The target is a RelE/ParE family toxin from a type II toxin-antitoxin system of Eggerthellaceae. Its binding site combines a helical stretch, adjoining loops and an exposed strand edge, with hydrophobic and charged side chains close together.

Target sequence: MLAPLYRPRAAYDLESIVIYLGEVQKVPKSARKVYDSIVEAIDHLCKTPELGRPFADERLSHQGYRSWLVSPYRIFYSFNSENLIVWRIIHTRQDIDDFAFIDIDD

The starting design is a helical minibinder of 92 residues: MTKEEVVERLGKYLPESFRENLEEIVDEMMSGPEPSIQLFRVMVRLAKPGLPEELQRRLDRALREFEAARGDLDKMIEIALDAAEEVHRARQ

Backbone model:
């Protein structure tokens, strides 16, 4: 079982989602449900990292990047022998292409 | 067999947490023999903990049969569906 490792931007993504739903949209029960679902999905991926969708772009798929849907969000991750590395958690309606992932400032 | 039929049948036997990702998983499986083999190998690995040892051996055999059926998608799919049903029944 891999251990989850949230990159700084992914941790910020998750916090932003929770704050947006709870404080801006005024739906704190939905914010809690979304948070719990994302954390549960990441825990599940730690057991089954190979099940996420590989990227169509060969550069990203060769680097082992994958994604997993927790509607309406998508978790972007990679993994090695010890960790499941969470890079981004992005709303599917955002203007996301396969290369938005590469612009991560780390 | 169509993607929609595979999704429906696998959905009956797979955990709820896989449901919203199931179409993409099946897309990957049906994209070619190597993706299909890779995913079935993962599914067998995921299913084996906690099962009776005899069923674990039957799953290992099913994986070998799945790999040997490369190029016959209908046969590969049927092996995977039979295996999923067996695991489901063992967990009642």
């Amino acid at each position: 079982m891999l251990a989850p490792l949230y990159r700084p931007r992914a941790a910020y993504d998750l916090e932003s989602i929770v704050i947006y739903l709870g404080e801006v949209q005024k739906v704190p029960k939905s914010a809690r449900k979304v948070y719990d679902s994302i954390v549960e999905a990441i825990d599940h991926l730690c057991k089954t990292p190979e099940l996420g969708r590989p990227f169509a772009d060969e550069r990203l798929s060769h680097q082992g990047y994958r994604s997993w849907l927790v509607s309406p969000y998508r978790i972007f991750y990679s993994f090695n022998s010890e960790n499941l590395i969470v890079w981004r958690i992005i709303h599917t309606r955002q203007d996301i292409d396969d290369f938005a992932f590469i612009d991560i400032d780390d | 067999m169509t993607k929609e039929e595979v999704v429906e049948r696998l959905g009956k036997y797979l955990p709820e947490s896989f449901r919203e990702n199931l179409e993409e998983i099946v897309d990957e499986m049906m994209s070619g023999p190597e993706p299909s083999i890779q995913l079935f190998r993962v599914m067998v690995r995921l299913a084996k903990p906690g099962l009776p040892e005899e069923l674990q051996r039957r799953l290992d055999r099913a994986l070998r049969e799945f790999e040997a059926a490369r190029g016959d998608l209908d046969k590969m799919i049927e092996i995977a569906l039979d295996a999923a049903e067996e695991v489901h029944r063992a967990r009642q």

Binder helix 2 lies against the target's H44, L51, R53, P54, W68 through S71, and R74, while helix 3 meets the target's T48, E50 and L51. Every structure and binding outcome here comes from computation, with no experimental measurement behind it. Each trial edits binder residues in the running best and is compared with that design.

Problem: What does R45->H, in helix 3, do to the starting design?

Solution: It is predicted to weaken binding. R45 forms a salt bridge with the target's E50, and the histidine variant cannot be placed reliably on the target. Histidine is shorter and mostly uncharged, so it is probably a poor partner for that glutamate.

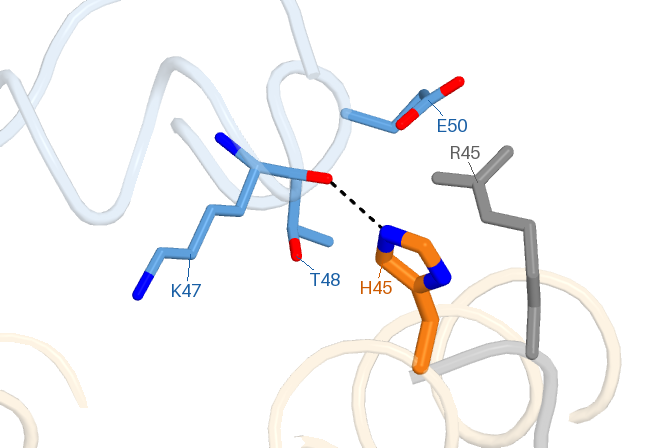
R45->H near target K47, T48 and E50, with the old side chain gray, the new one orange and target residues blue. Each close-up shows one of several predicted models, with close polar atoms joined by dashes; the text counts only contacts that most of the models share.

Problem: How does N21->D + R89->A fare?

Solution: The pair is predicted to impair binding, and its position on the target is uncertain. N21, in helix 2, rests against target W68 and L69 and hydrogen-bonds to the L69 backbone, while R89, in helix 5, has no lasting target contact. Losing asparagine's hydrogen-bond donor is a plausible cause, though the edits are not separated.

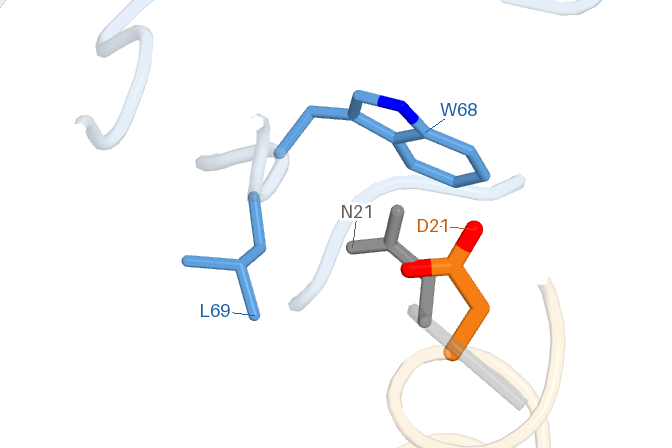
N21->D beside target W68 and L69, with the variant overlaid on the earlier design's pose.

Problem: What follows from E28->W in helix 2?

Solution: Weaker binding is predicted, so the starting design remains the running best. E28 lies against the target's P54, and no dependable arrangement emerges with tryptophan. Its large double ring may be hard to accommodate beside this loop.

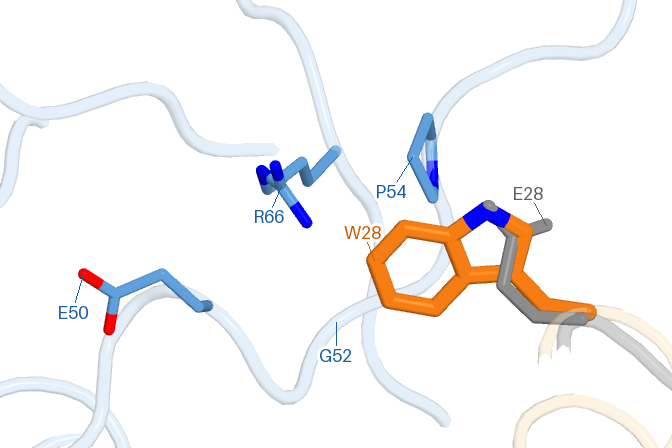
E28->W with target E50, G52, P54 and R66.

Problem: What is the effect of F66->M in helix 4?

Solution: This edit is predicted to strengthen binding greatly and is carried forward. Neither side chain keeps a contact with the target, but binder R45 gains a hydrogen bond to the backbone of target K47. Flexible methionine might let the binder's helices settle differently, though the contacts do not explain so large a gain.

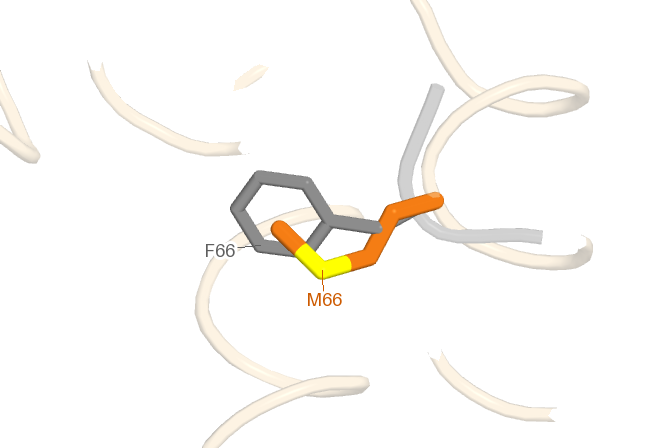
F66->M, with no target residue near enough to draw.

Problem: With M66 in place, what does V44->L + K48->S do?

Solution: It is predicted to impair binding severely, leaving the complex poorly defined. Neither original residue, both in helix 3, touches the target consistently, so direct contacts offer no explanation. One or both edits may disturb how the helix is supported.

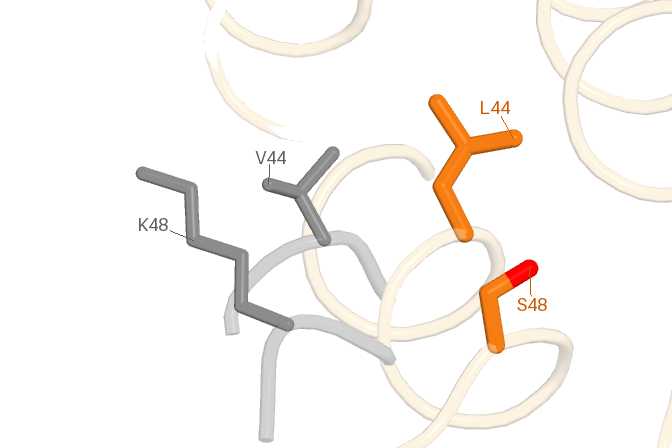
V44->L + K48->S overlaid on the earlier design's pose, with no target residue close enough to show.

Problem: How does E20->L + E28->W compare with the running best?

Solution: Binding is predicted to weaken sharply, and the variant has no reliable placement. E20 touches target L69 and V70 and hydrogen-bonds to target S71, including its backbone. Leucine's side chain cannot make such bonds, but tryptophan at position 28 is already unfavorable alone, so either edit could contribute.

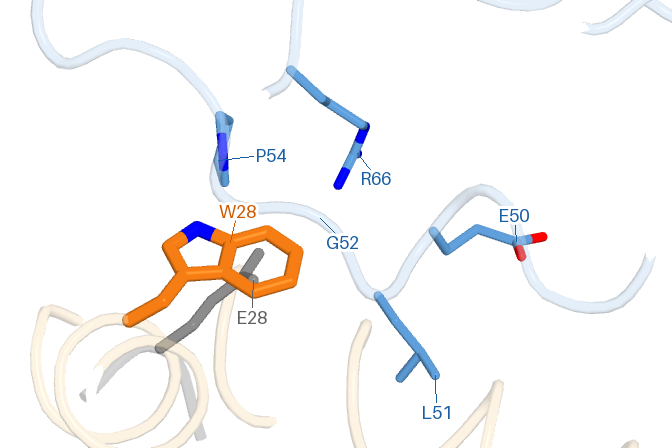
The E28->W edit of this pair, near target E50, L51, G52, P54 and R66.

Problem: What happens with E24->Y in helix 2?

Solution: Tyrosine is predicted to impair binding. E24 forms salt bridges with target R53 and R74, whereas the neutral ring simply rests against target R53 and P54. Binder P15 gains contact with target H44, and binder E28 loses its contact with target P54. The new packing apparently cannot make up for the lost charge pairing.

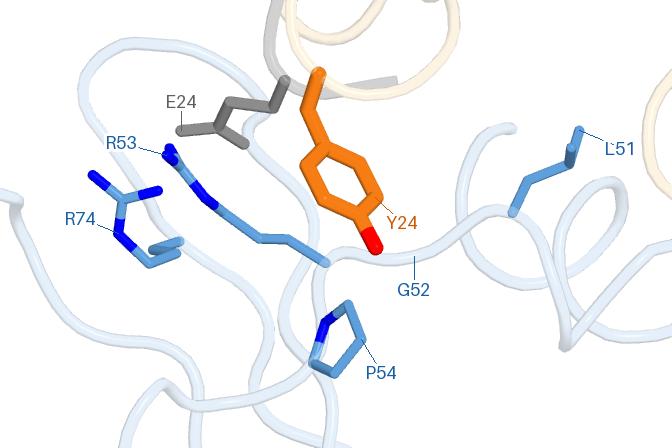
E24->Y among target L51, G52, R53, P54 and R74.

Problem: How does the design respond to N21->I?

Solution: The edit is predicted to weaken binding greatly, with no trustworthy bound structure. Isoleucine is close to asparagine in size but has no amide to hydrogen-bond with the backbone of target L69. This suggests that hydrophobic contact with target W68 is not enough here.

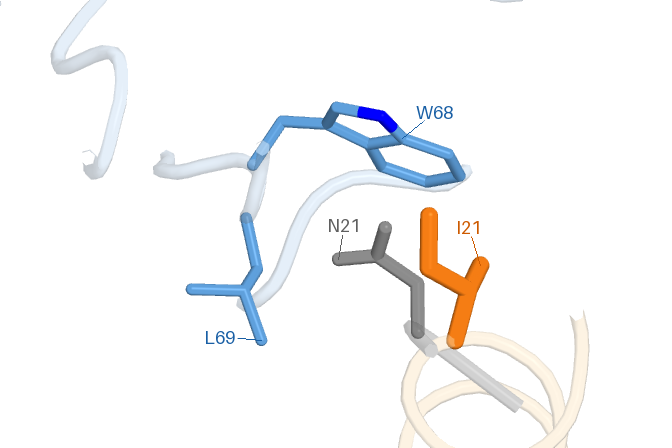
N21->I near target W68 and L69, superimposed on the earlier design's pose.

Problem: What does R45->Y change?

Solution: A large loss of binding is predicted, and the binder's orientation becomes unclear. In the running best, R45 engages both the charge of target E50 and the backbone of target K47. Tyrosine lacks arginine's positive charge and flexibility, so it probably cannot serve both partners.

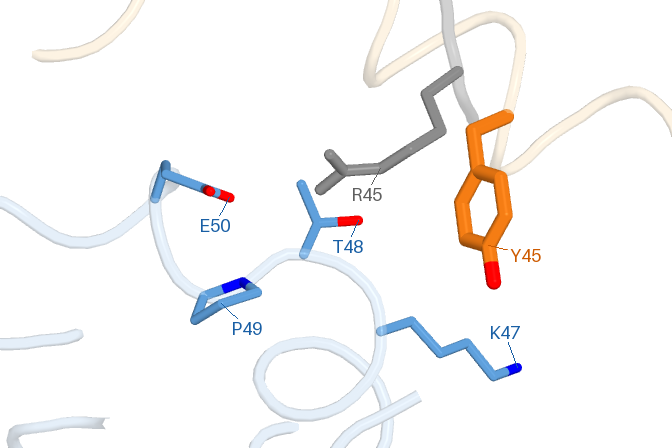
R45->Y beside target K47, T48, P49 and E50.

Problem: What comes of L46->A in helix 3?

Solution: Predicted binding is essentially unchanged, and the running best keeps leucine. L46 sits against target T48, which alanine only grazes, while binder P15 picks up contact with target H44. Leucine's bulk seems to add little, unless the new contact offsets its loss.

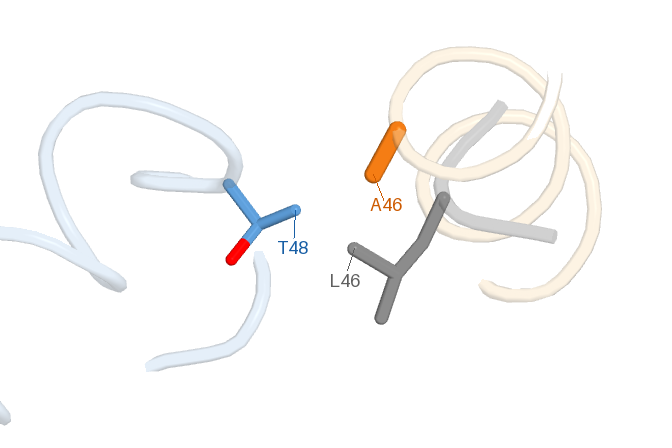
L46->A next to target T48.

Problem: How does F18->H, in helix 2, turn out?

Solution: It is predicted to impair binding heavily. F18 contacts target L51 in the running best, and the variant finds no convincing fit. Histidine keeps a ring but is smaller and more polar, which likely suits this hydrophobic patch poorly.

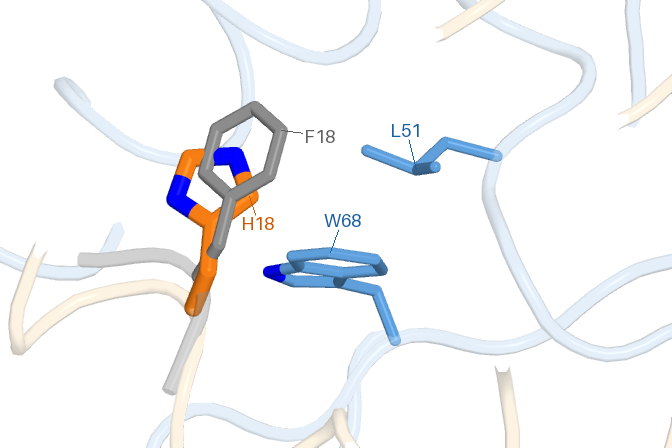
F18->H with target L51 and W68.

Problem: What is the result of N21->K + R45->N?

Solution: Together they are predicted to weaken binding greatly, and the bound geometry is unresolved. Lysine may be too long to reproduce N21's bond to the target L69 backbone, while asparagine cannot form R45's salt bridge with target E50. The trial does not show how the loss divides between them.

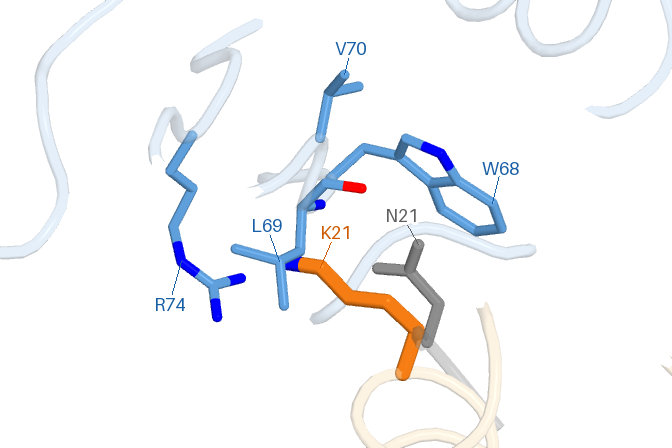
N21->K near target W68, L69, V70 and R74, overlaid on the earlier design's pose.

Problem: Where does E28->I leave the design?

Solution: Predicted binding falls steeply, with no secure placement on the target. Isoleucine is much smaller than tryptophan, so bulk alone is unlikely to explain both results beside target P54. Both replacements are hydrophobic, suggesting that this position prefers a polar side chain.

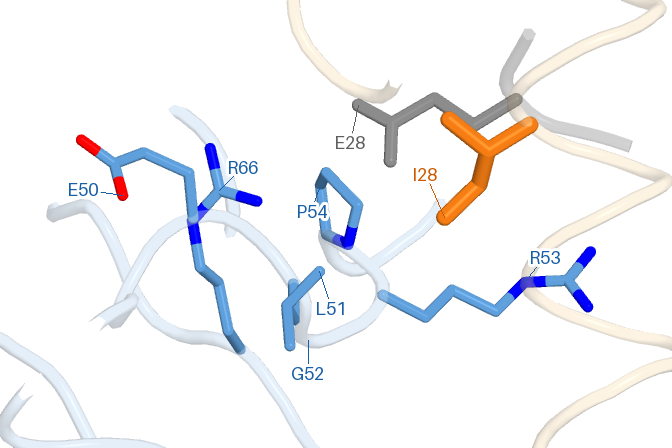
E28->I beside target E50 through P54 and R66.

Problem: And what does E28->N do?

Solution: Asparagine is predicted to improve binding and joins M66 in the running best. It keeps the contact with target P54, and binder Q38 now meets target E50. A short, neutral amide may preserve polarity while easing repulsion from that nearby glutamate.

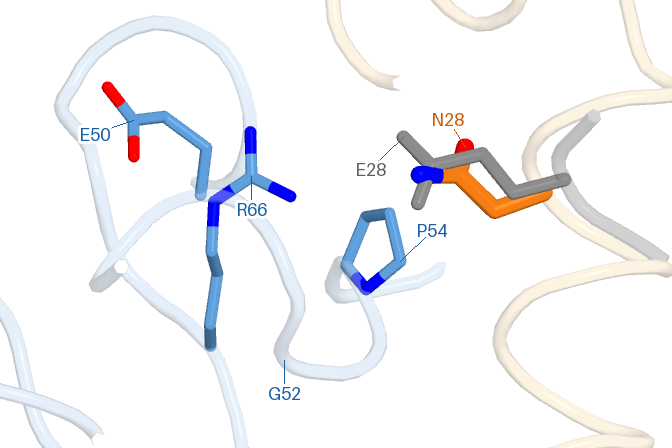
E28->N with target E50, G52, P54 and R66.

Problem: How does F18->Q + N21->D affect this running best?

Solution: The combination is predicted to impair binding severely and yields no credible bound arrangement. F18 here nestles against target H44, L51 and W68, and N21 bonds to the target L69 backbone. Glutamine gives up the aromatic surface and aspartate the side-chain donor, so both may contribute.

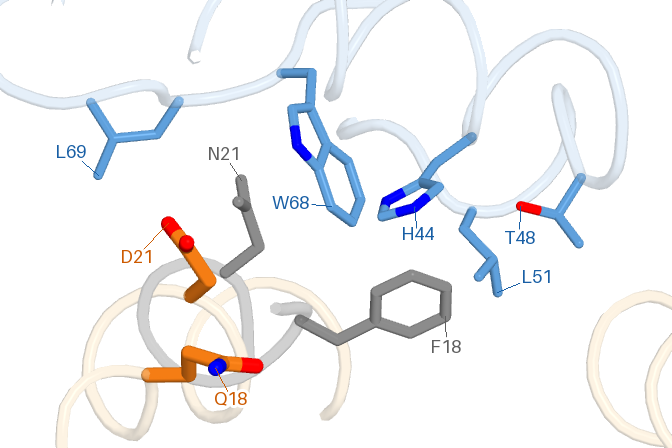
F18->Q + N21->D on the earlier design's pose, with target H44, T48, L51, W68 and L69.

Problem: What happens with S17->E + R45->H?

Solution: These edits are predicted to weaken binding. In helix 2, E17 keeps serine's hydrogen bond to target H44 and adds packing against it. H45, however, loses arginine's links to target E50 and K47. That loss is the likelier cause, given the earlier result for R45->H alone.

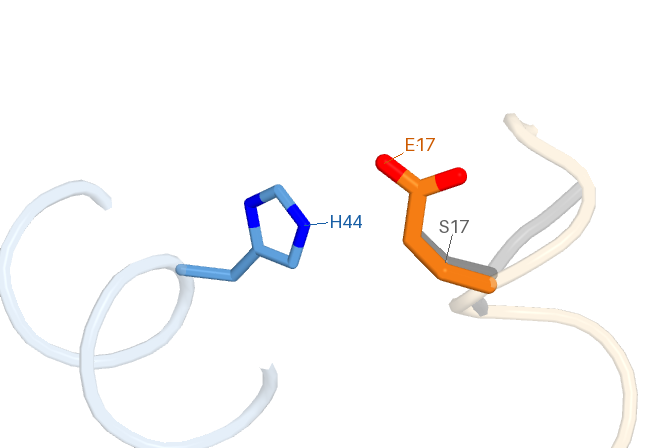
S17->E next to target H44.

Problem: What does V42->G + L46->P do in helix 3?

Solution: The pair is predicted to improve binding greatly, and both edits are carried forward. V42's contacts with target T48, E50 and L51 give way to a hydrogen bond from the G42 backbone to T48. Position 46 shifts its contact from target T48 to K47. Binder Q38 loses touch with target E50, and R45 loses its bond to the target K47 backbone. Glycine and proline usually destabilize helices, but here they may let the backbone approach more closely. Neither can be credited alone.

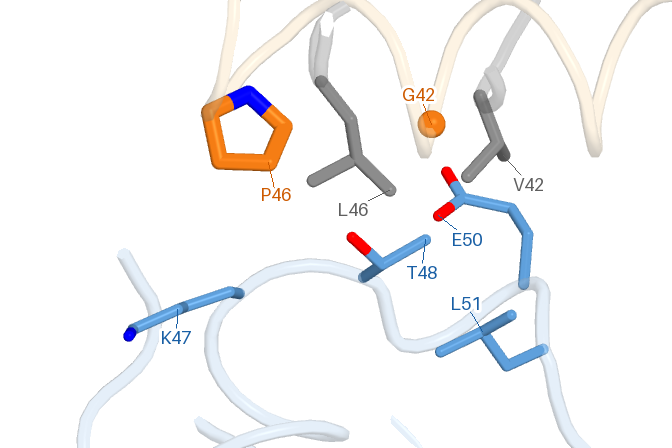
V42->G + L46->P with target K47, T48, E50 and L51.

Problem: How does N21->Y fare in this setting?

Solution: It is predicted to weaken binding sharply. Tyrosine touches target W68 and V70 but loses the bond to the target L69 backbone, and binder E20 loses its hold on target L69 and S71. Binder N28 gains hydrogen bonds to the backbone of target E50, L51 and G52. The ring may shift helix 2, trading away more valuable contacts at the strand edge.

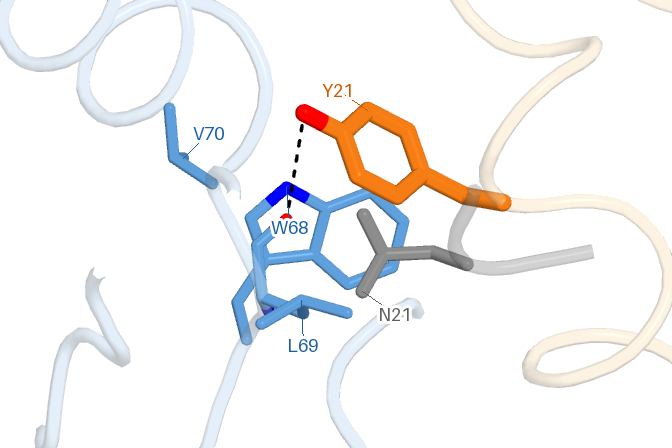
N21->Y beside target W68, L69 and V70.

Problem: What is the effect of E24->K?

Solution: Reversing the charge is predicted to impair binding, so E24 stays. The salt bridges to target R53 and R74 disappear, and lysine only brushes R53. Together with the tyrosine result, this suggests that the arginines favor an acidic partner.

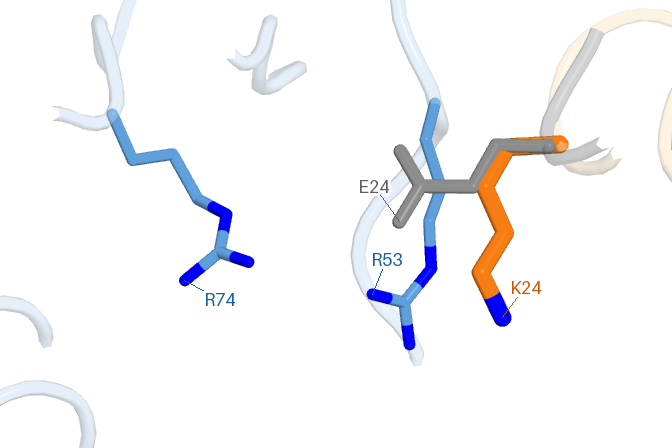
E24->K with target R53 and R74.

The best design overall carries E28->N + V42->G + L46->P + F66->M: MTKEEVVERLGKYLPESFRENLEEIVDNMMSGPEPSIQLFRGMVRPAKPGLPEELQRRLDRALREMEAARGDLDKMIEIALDAAEEVHRARQ

Its interface is modelled with confidence, and it is predicted to bind far more strongly than the starting design.

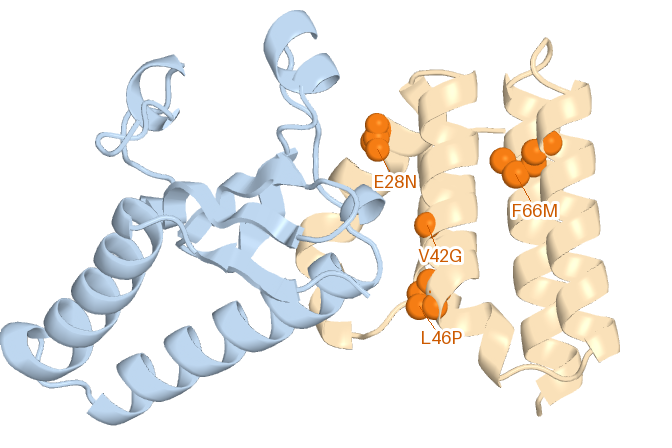
The whole final complex, with the target pale blue, the binder pale orange and side chains that differ from the start as orange spheres.

The predictions favor a binder with a hydrophobic center surrounded by well-matched polar contacts. On helix 2, F18 supplies an aromatic surface for target H44, L51 and W68, supported by I25 and, from helix 3, L39. The small amide of N21 bonds to the target L69 backbone, E20 accepts hydrogen bonds from target S71, and acidic E24 pairs with target R53 and R74. Position 28 does best with compact, neutral, polar asparagine beside target P54.

On helix 3, the predictions favor long, positive R45 opposite target E50, with G42 and P46 together beside target T48 and K47. Away from the interface, they prefer methionine to phenylalanine at binder position 66. They argue against polar replacements for F18, hydrophobic residues at position 28, removing the charge of E24 or R45, and giving up the N21 amide.